The target was a bacterial cold-shock protein.

Target sequence: MSKGTVKWFNNQKGYGFICDEEGNDLFVHYSGIVSEMEYKTLKEGAEVEYEVSEGDKGPQAVNVKAV

Starting antibody Fv, with heavy (HC) and light (LC) chains each numbered sequentially: VH: EVKLEESGGGLVQPGGSMKLSCVASGFTLKNSIINWVRQSPEKGLEWVAEILVSAYPSGTHYAESVKGRFTISRDDSKSSVYLQMNNLRPEDTGIYYCTRLEHSYFDYWGQGTLVTVSA VL: DIVLTQSPASLAVSLGQRATISCRASESLGDNSRQRLNWFQQKPGQPPKLLIYSGSNLHSGVPARFSGSGSGTDFSLNIHPMEEDDIAMYFCQQTQGEEDTFGGGTKLEIK

Computed backbone of the complex, before any changes:
């Protein structure tokens, strides 16, 4: 479990970045957002919890939810 | 220092093919989103294609005018992004820039490479 | 696609005076707190350079004489005081729609 703030999110394209507590940017795709709503989005500036999915291809945020 | 450097442009006949390269330095390419934007006197600036971070390999997007003809790809081991352009048309003529999407804006642009599609 | 209409197409301004460039969008580019409109400067033989993001935020290293304003569908770039280094083309860009689009550009000259 990690915490961060939504840096920006493009609703039309379905992706953006989260800024972690250390100031690093982490990619998020809408498929990694946990939401009851059909249309999964993030509001710029929202506080979120997430997990980091990491491998040879690099990190991204998954299981992202607003707090 | 962040740098993007395009190459591979030139003269090509309609229906031909060309592959552009964009070499990145000064940042970690695999964690970056790269776009191609072209510029011509007739149409001005036009977004062409986008490739998302390497962790999301299905993340390619294309302008409707190039969909099916252009393919964007990346090779992180060479710090490079490519644009394969097939079935070229005169209206594809222009200066092609690779640019980094930071936040929601293009913060660094290469110097561009000229593509001329002419009989 | 969202169409951006810039006006004027060409503008001549005396040194030290105010230059104002308009960009009008065919649809709203955001709400009161966030506007998905950027401004770029382009000098001959060079790539575009980011000046203003999200309607009114200065990009790092851009002089304070540049400012952006507006919301919804009507946006302006202001340059005051006008300096010789500001002779360039200026473009607006929207990032609200499915495809990014750019304005047609405004040529800024010294009167």
């Amino acid at each position: 479990m990690s915490k961060g703030t939504v840096k920006w999110f493009n609703n039309q394209k379905g992706y953006g970045f989260i800024c972690d507590e250390e100031g690093n940017d982490l990619f998020v795709h809408y498929s990694g957002i946990v939401s009851e709503m059909e249309y999964k989005t993030l509001k710029e500036g929202a506080e979120v919890e997430y997990e980091v999915s990491e491998g040879d291809k690099g990190p991204q945020a998954v299981n992202v939810k607003a707090v | 220092e962040v740098k993007l450097e395009e190459s591979g442009g030139g003269l090509v006949q309609p229906g031909g093919s060309m592959k552009l390269s964009c070499v990145a330095s000064g940042f970690t390419l695999k964690n970056s989103i790269i776009n191609w934007v072209r510029q011509s006197p007739e149409k001005g600036l036009e977004w062409v294609a986008e490739i998302l971070v390497s962790a999301y390999p299905s993340g390619t997007h294309y302008a409707e005018s190039v969909k099916g003809r252009f393919t964007i790809s990346r090779d992180d081991s060479k710090s490079s992004v490519y644009l394969q352009m097939n079935n070229l048309r005169p209206e594809d003529t222009g200066i092609y820039y690779c640019t980094r999407l930071e936040h929601s804006y293009f913060d660094y642009w290469g110097q561009g490479t000229l593509v001329t599609v002419s009989a | 696609d969202i169409v951006l209409t810039q006006s004027p197409a060409s503008l001549a301004v005396s040194l030290g005076q105010r230059a104002t460039i308009s960009c009008r969008a065919s649809e709203s580019l955001g709400d009161n707190s966030r506007q998905r409109l950027n401004w770029f400067q382009q000098k001959p033989g060079q790539p575009p350079k980011l000046l203003i993001y999200s309607g009114s935020n200065l990009h790092s290293g851009v002089p304070a004489r540049f400012s952006g304003s507006g919301s919804g569908t009507d946006f302006s770039l202001n340059i005051h005081p006008m300096e010789e280094d500001d002779i360039a083309m200026y473009f607006c860009q929207q990032t609200q729609g499915e495809e990014d689009t750019f304005g047609g550009g405004t040529k800024l000259e010294i009167k």

All structures and changes in binding described here were predicted by computer, not measured.

## Variant 1

The mutations were HC Glu50 to Trp, LC Arg36 to Thr and LC Gly97 to His. HC Glu50 had salt-bridged target Lys13 and hydrogen-bonded target Tyr15, LC Arg36 had bonded the target's Phe9 backbone, and LC Gly97 had grazed target Gln12. The modelled interaction got much weaker, so the starting design remained the running best. No reliable pose emerged, possibly because those polar anchors were gone.

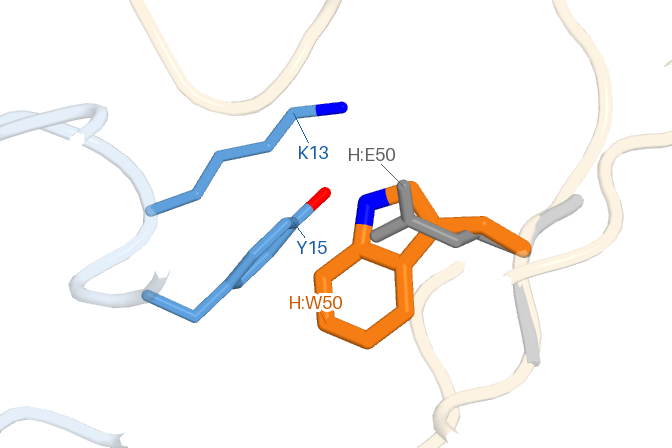
HC Glu50 to Trp overlaid on the earlier pose, with the old side chain gray, the new one orange, and target Lys13 and Tyr15 blue. Here and below, any dashes link polar atoms that lie close in one sampled model; the text follows the consensus of the predictions, so the two can differ.

## Variant 2

HC Asn31 to Thr, Ser54 to Leu and Leu101 to Ala replaced residues that had, respectively, grazed target Phe17 and Pro59, touched Lys57, and rested on Trp8 and Tyr15. The modelled interaction weakened. HC Thr31 packed against target Pro59, but HC Ala101 had no lasting contact and the HC Glu50 salt bridge disappeared, losses that probably outweighed the gain.

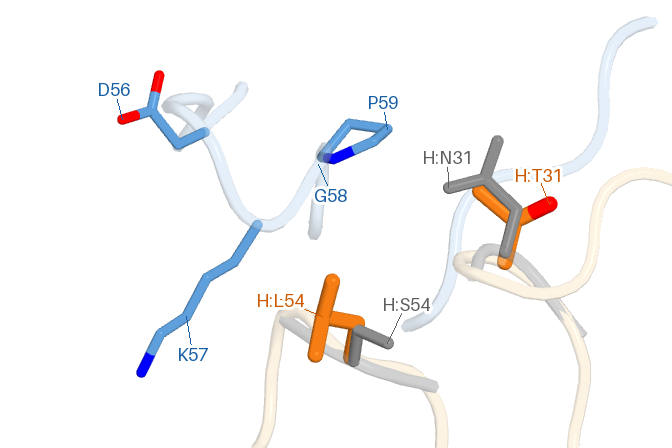
HC Asn31 to Thr and Ser54 to Leu, with target Asp56 through Pro59.

## Variant 3

This variant paired HC Ser54 to Gln with LC Glu98 to Leu. The old residues had lain against target Lys57 and Gln12, respectively. The modelled interaction got stronger, making this the running best. HC Gln54 kept its contact, LC Leu98 only brushed target Gln12 and Lys13, and LC Asp31 gained hydrogen bonds to target Asn11. These may have offset the loss of the HC Glu50 salt bridge and some HC Leu101 packing.

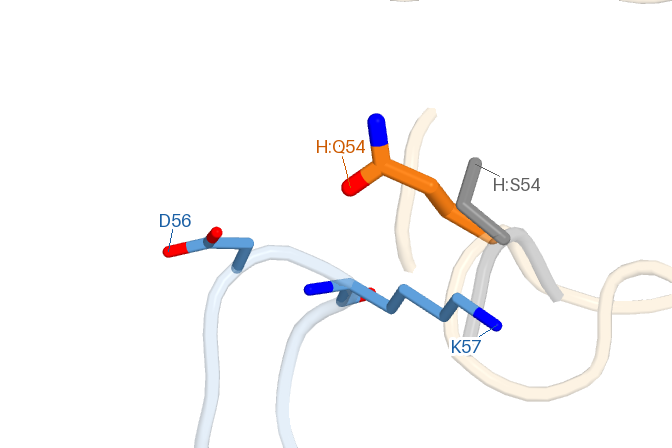
HC Ser54 to Gln, beside target Asp56 and Lys57.

## Variant 4

Next came HC Ile33 to Leu, HC Tyr56 to Phe and LC Asp31 to Gly. The isoleucine had touched target Tyr15, Phe17 and Phe27, while the tyrosine had hydrogen-bonded target His29 and the aspartate target Asn11. A much weaker modelled interaction resulted. Both HC replacements preserved packing, but those hydrogen bonds vanished, as did bonds from neighbouring LC Asn32. Glycine may have loosened that LC loop.

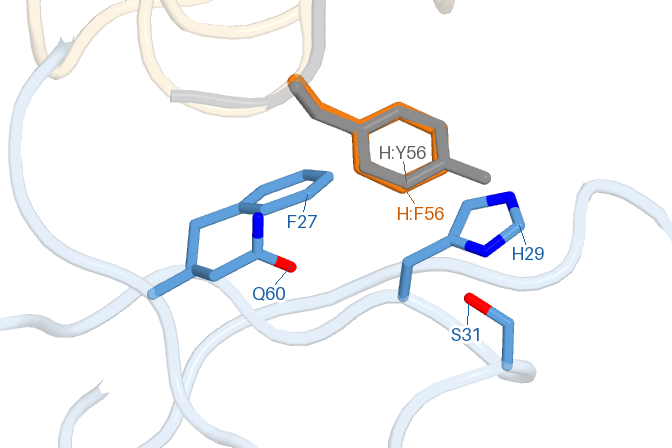
HC Tyr56 to Phe, near target Phe27 and His29.

## Variant 5

HC Leu52 to Met, HC Gln54 to Glu and LC Thr95 to Glu altered residues contacting, in turn, target Tyr15 and Phe27, Lys57, and Asn10. The modelled interaction weakened sharply. HC Met52 additionally reached target His29 and HC Glu54 kept its contact, but LC Glu95 lost the threonine's backbone hydrogen bond. A longer, charged side chain may have fitted poorly there.

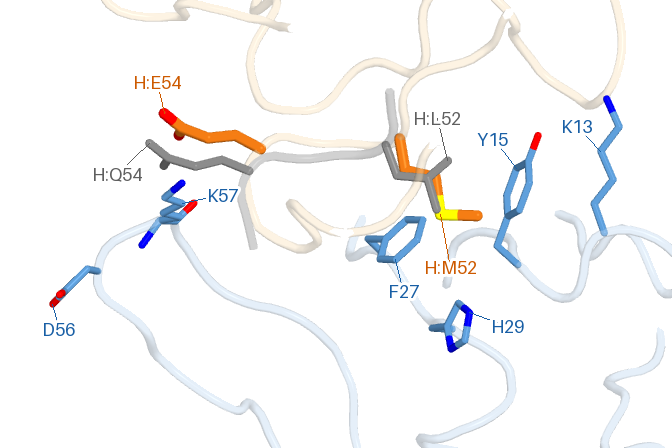
HC Leu52 to Met and Gln54 to Glu, with target Tyr15, Phe27, His29 and Lys57.

## Variant 6

The LC took Arg34 to Tyr, Thr95 to Arg and Gly97 to Leu. These residues had salt-bridged target Glu44, hydrogen-bonded Asn10 and skimmed Lys13, respectively. The modelled interaction became far weaker. With no dependable pose, the removed charge pair and crowding by larger side chains remained only possible causes.

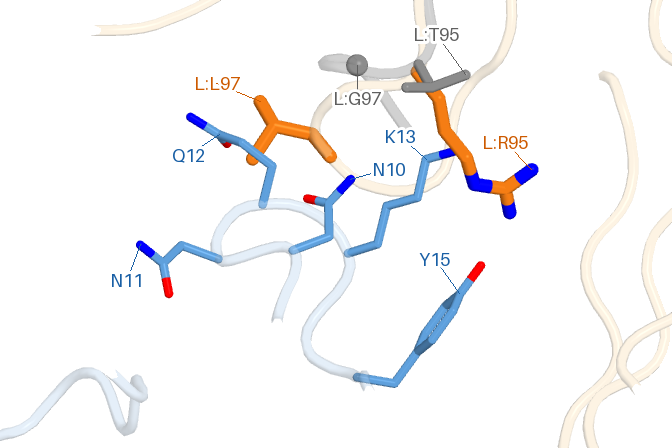
LC Thr95 to Arg and Gly97 to Leu overlaid on the earlier pose, near target Asn10 through Lys13.

## Variant 7

HC Ile33 to Phe accompanied LC Thr95 to Leu. The isoleucine had sat against target Tyr15, Phe17 and Phe27, and the threonine's backbone had bonded target Asn10. This pair greatly weakened the modelled interaction and left the pose uncertain. An extra ring may have crowded the aromatic patch, though neither mutation was tested alone.

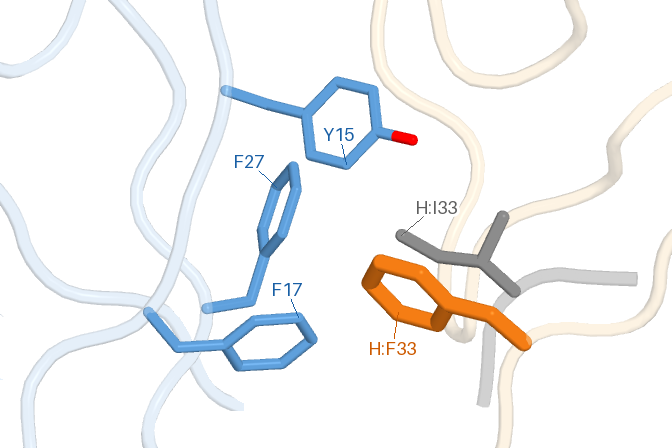
HC Ile33 to Phe, with target Tyr15, Phe17 and Phe27.

## Variant 8

The mutations were HC Leu101 to Trp and LC Asn32 to Arg. The leucine had grazed target Trp8 and Tyr15, while the asparagine had hydrogen-bonded the target backbone at Phe9, Leu42 and Glu44. The modelled interaction got much weaker. HC Trp101 packed against target Trp8, but LC Arg32 held no contact and LC Asp31 lost its hydrogen bonds. Arginine was probably too long to replace the compact amide.

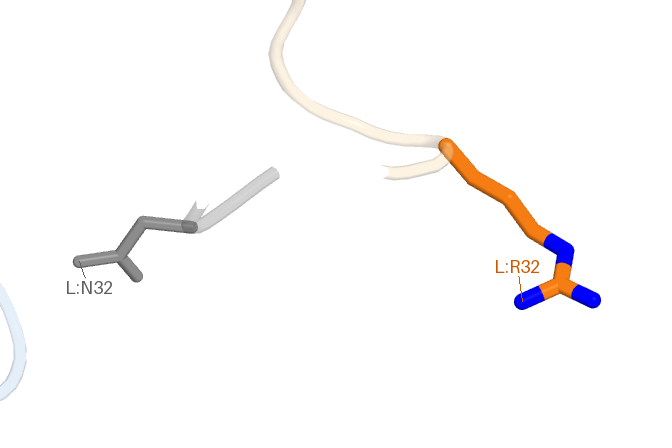
LC Asn32 to Arg, with the old binder overlaid on the new pose.

## Variant 9

The HC received Lys30 to Arg, Tyr56 to Phe and Ser104 to Gly. The lysine had lacked stable contacts, the tyrosine had met target Phe27 and His29, and the serine had touched target Trp8. The modelled interaction strengthened, and this became the running best.

HC Phe56 kept its packing without the hydrogen bond to target His29, HC Gly104 made little contact, HC Arg30 stayed unengaged, and HC Glu102 lost its salt bridge to target Lys7. These contacts did not explain the gain, but the result suggested that variant 4 had suffered from its other mutations.

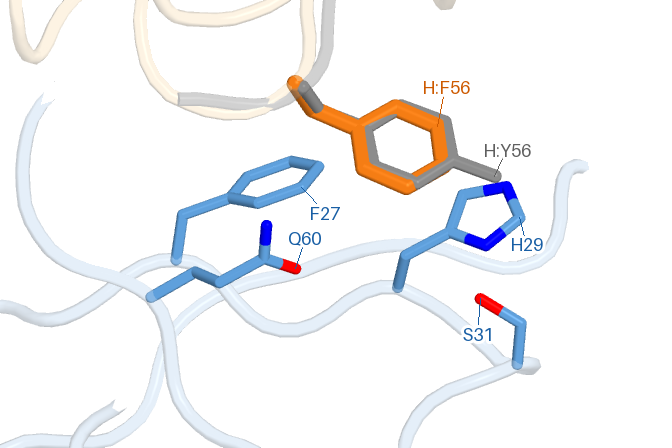
HC Tyr56 to Phe, with target Phe27, His29, Ser31 and Gln60.

## Variant 10

HC Ala55 to Trp joined LC Asn32 to Tyr and LC Asp100 to Phe. The alanine's backbone had bonded target Lys57 and Gln60, the asparagine had held the target backbone, and the aspartate had salt-bridged target Lys13. The modelled interaction came out weaker. In a shifted pose, HC Trp55 lay along target Lys57 through Pro59 and LC Phe100 met target Trp8 and Lys13, while LC Tyr32 disengaged. Added packing apparently could not replace the lost polar contacts.

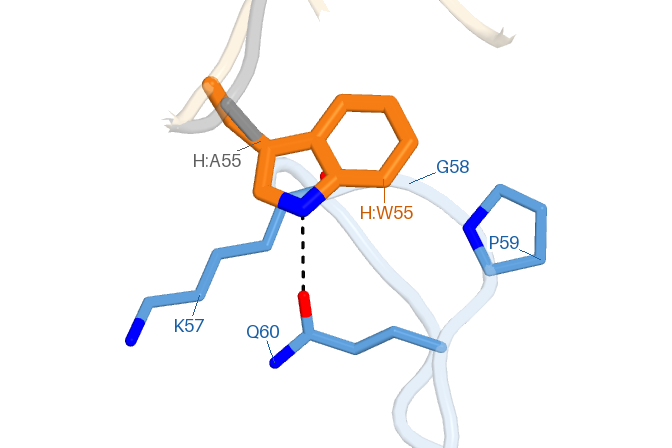
HC Ala55 to Trp near target Lys57 through Gln60, with the old binder overlaid on the new pose.

## Variant 11

HC Phe56 to Leu and Gly104 to Ala replaced the ring lying on target Phe27 and His29 and the glycine brushing target Trp8. The modelled interaction was far weaker, with no trustworthy pose. Leucine may have been a poor substitute for a flat ring, or the loop may have needed glycine's flexibility.

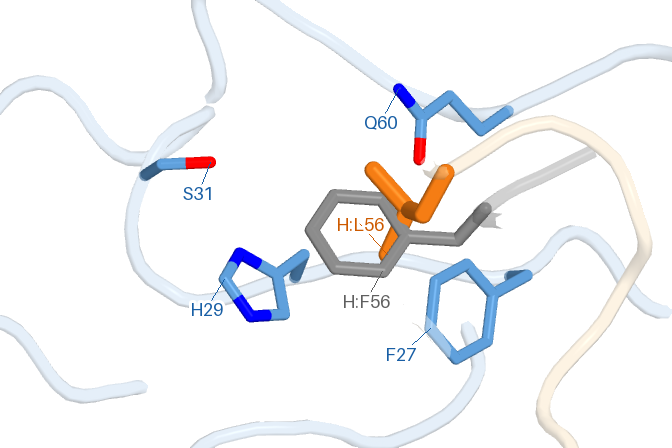
HC Phe56 to Leu, near target Phe27 and His29.

## Variant 12

This variant combined HC Glu50 to Tyr and LC Asp100 to Glu. The old residues had hydrogen-bonded target Tyr15 and salt-bridged target Lys13, respectively. The modelled interaction weakened greatly. LC Glu100 preserved the salt bridge, whereas HC Tyr50 packed against target Tyr15 without bonding it, making that lost hydrogen bond a plausible cause.

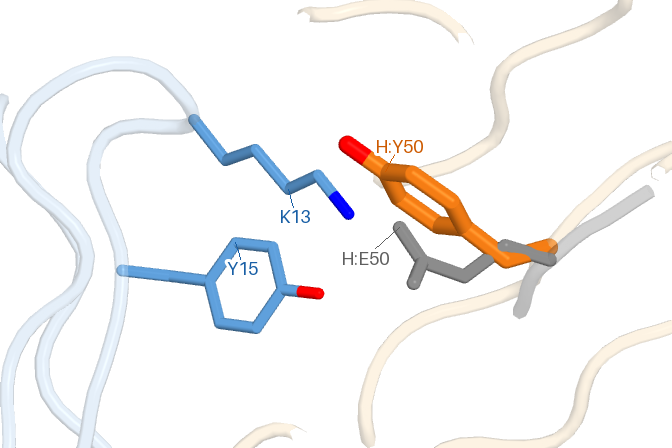
HC Glu50 to Tyr, beside target Lys13 and Tyr15.

## Variant 13

The HC mutations were Leu52 to Tyr, Phe56 to His and Gly104 to Ser. The leucine and phenylalanine had together covered target Tyr15, Phe27 and His29, and the glycine had skimmed target Trp8. A much weaker modelled interaction followed, and the binder could not be placed reliably. More polar side chains may have suited this aromatic surface poorly.

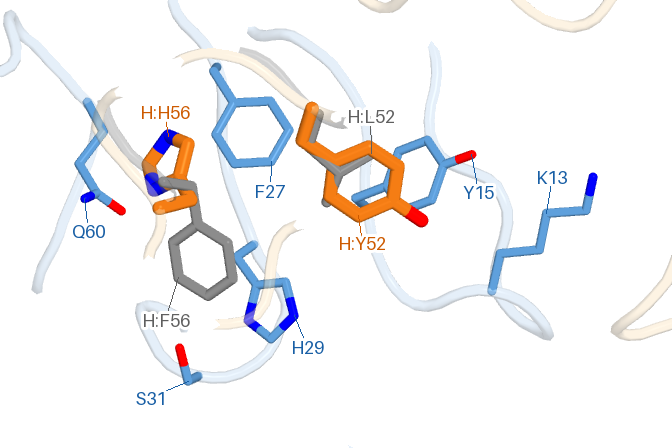
HC Phe56 to His and Leu52 to Tyr overlaid on the earlier pose, with target Tyr15, Phe27 and His29.

## Variant 14

LC Asp31 to Pro, Thr95 to Leu and Leu98 to Ile changed residues that had bonded target Asn11, bonded Asn10, and grazed Gln12 and Lys13, respectively. The modelled interaction got weaker. LC Ile98 packed against target Gln12, but LC Pro31 and Leu95 made no hydrogen bonds to the target, and LC Asn32 lost its bond to target Phe9. The thinner polar network was probably responsible.

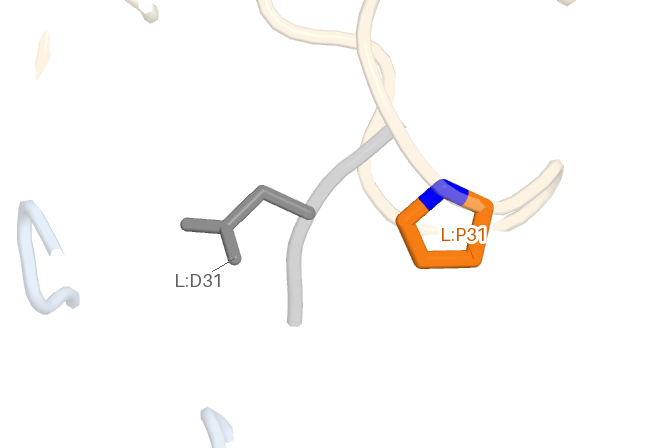
LC Asp31 to Pro, with the old binder overlaid on the new pose.

## Variant 15

HC Asn31 to Ser and HC Gln54 to Ser came with LC Arg36 to Trp. The HC residues had brushed target Phe17 and touched Lys57, respectively; the arginine had bonded the target's Phe9 backbone, touched Asn10 and salt-bridged Glu44. The modelled interaction grew stronger, giving a new running best.

Both serines kept the old contacts, while LC Trp36 packed against target Phe9 and Asn10. LC Asn32 gained a hydrogen bond to target Asn11 and LC Thr95 one to target Lys13, although LC Asp31 lost one. The broad indole ring may have helped seat these loops, but its effect was not isolated.

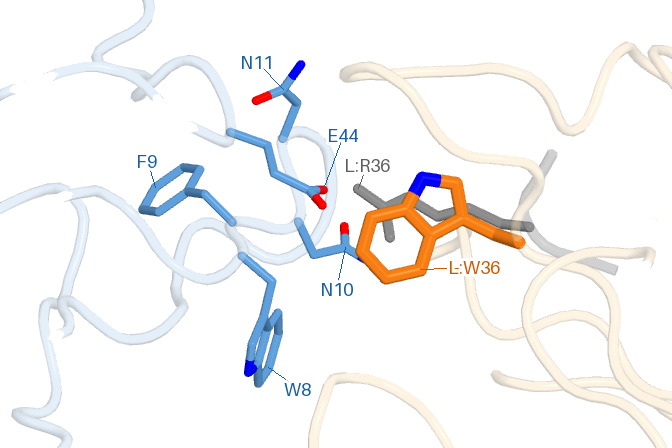
LC Arg36 to Trp, with target Phe9, Asn10 and Glu44.

## Variant 16

HC Arg30 to Ser was paired with LC Trp36 to Lys. The arginine had skimmed target Lys57 through Pro59, and the tryptophan had rested on target Phe9 and Asn10. The modelled interaction became much weaker. Neither replacement kept a stable contact, and LC Asp31 and Asn32 lost hydrogen bonds, suggesting that the ring had supported its neighbours.

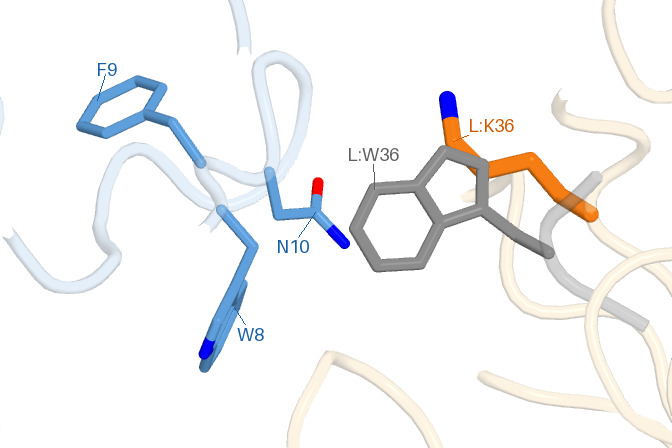
LC Trp36 to Lys, near target Trp8, Phe9 and Asn10.

## Variant 17

The mutations were HC Leu52 to Met, LC Trp36 to Ser and LC Thr95 to Arg. The leucine had touched target Tyr15 and Phe27, the tryptophan target Phe9 and Asn10, and the threonine's backbone had bonded target Asn10 and Lys13. The modelled interaction weakened sharply. HC Met52 retained its packing, but LC Ser36 lost contact, and LC Arg95, despite bonding target Tyr15, brought positive charge near target Lys13. Lost packing and repulsion probably both contributed.

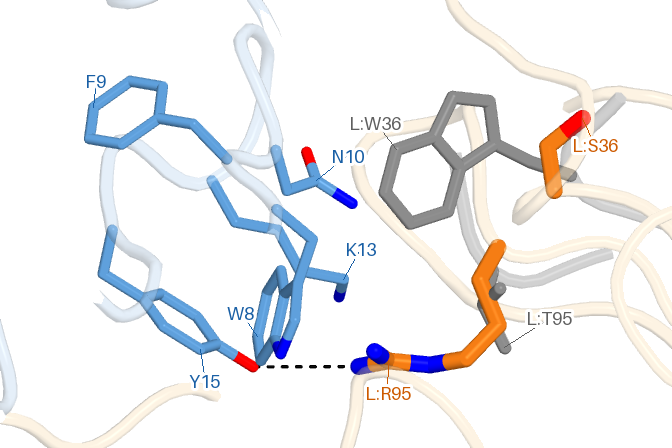
LC Thr95 to Arg and Trp36 to Ser, with target Phe9, Asn10, Lys13 and Tyr15.

## What the predictions favored

Variant 15 was best overall, with a much stronger modelled interaction than the starting design. It carried HC Lys30 to Arg, Asn31 to Ser, Tyr56 to Phe and Ser104 to Gly, plus LC Arg36 to Trp and Glu98 to Leu.

Final sequence: VH: EVKLEESGGGLVQPGGSMKLSCVASGFTLRSSIINWVRQSPEKGLEWVAEILVSAFPSGTHYAESVKGRFTISRDDSKSSVYLQMNNLRPEDTGIYYCTRLEHGYFDYWGQGTLVTVSA VL: DIVLTQSPASLAVSLGQRATISCRASESLGDNSRQWLNWFQQKPGQPPKLLIYSGSNLHSGVPARFSGSGSGTDFSLNIHPMEEDDIAMYFCQQTQGLEDTFGGGTKLEIK

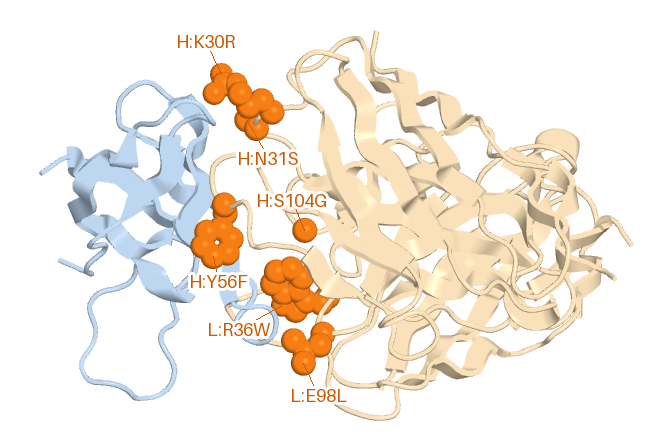
The final complex, with the target pale blue, the binder pale orange, and side chains differing from the start as orange spheres.

The predictions favored hydrophobic cover for target Tyr15, Phe17, Phe27 and His29: aliphatic HC Ile33, Leu52 and Val53, and a phenyl ring at HC position 56. They also favored LC Trp36 against target Phe9 and Asn10, with short polar LC Asp31, Asn32 and Thr95 supplying hydrogen bonds nearby. Acidic HC Glu50 and LC Asp100 partnered target Tyr15 and Lys13, basic LC Arg34 met target Glu44, and the HC Ala55 backbone held target Lys57 and Gln60.

Because mutations always came in groups, individual effects remained inferences. The predictions argued against aromatic rings at HC positions 33, 50 and 52, bulkier residues at LC positions 32 and 95, Gly or Pro at LC position 31, and giving up the rings of HC Phe56 or LC Trp36.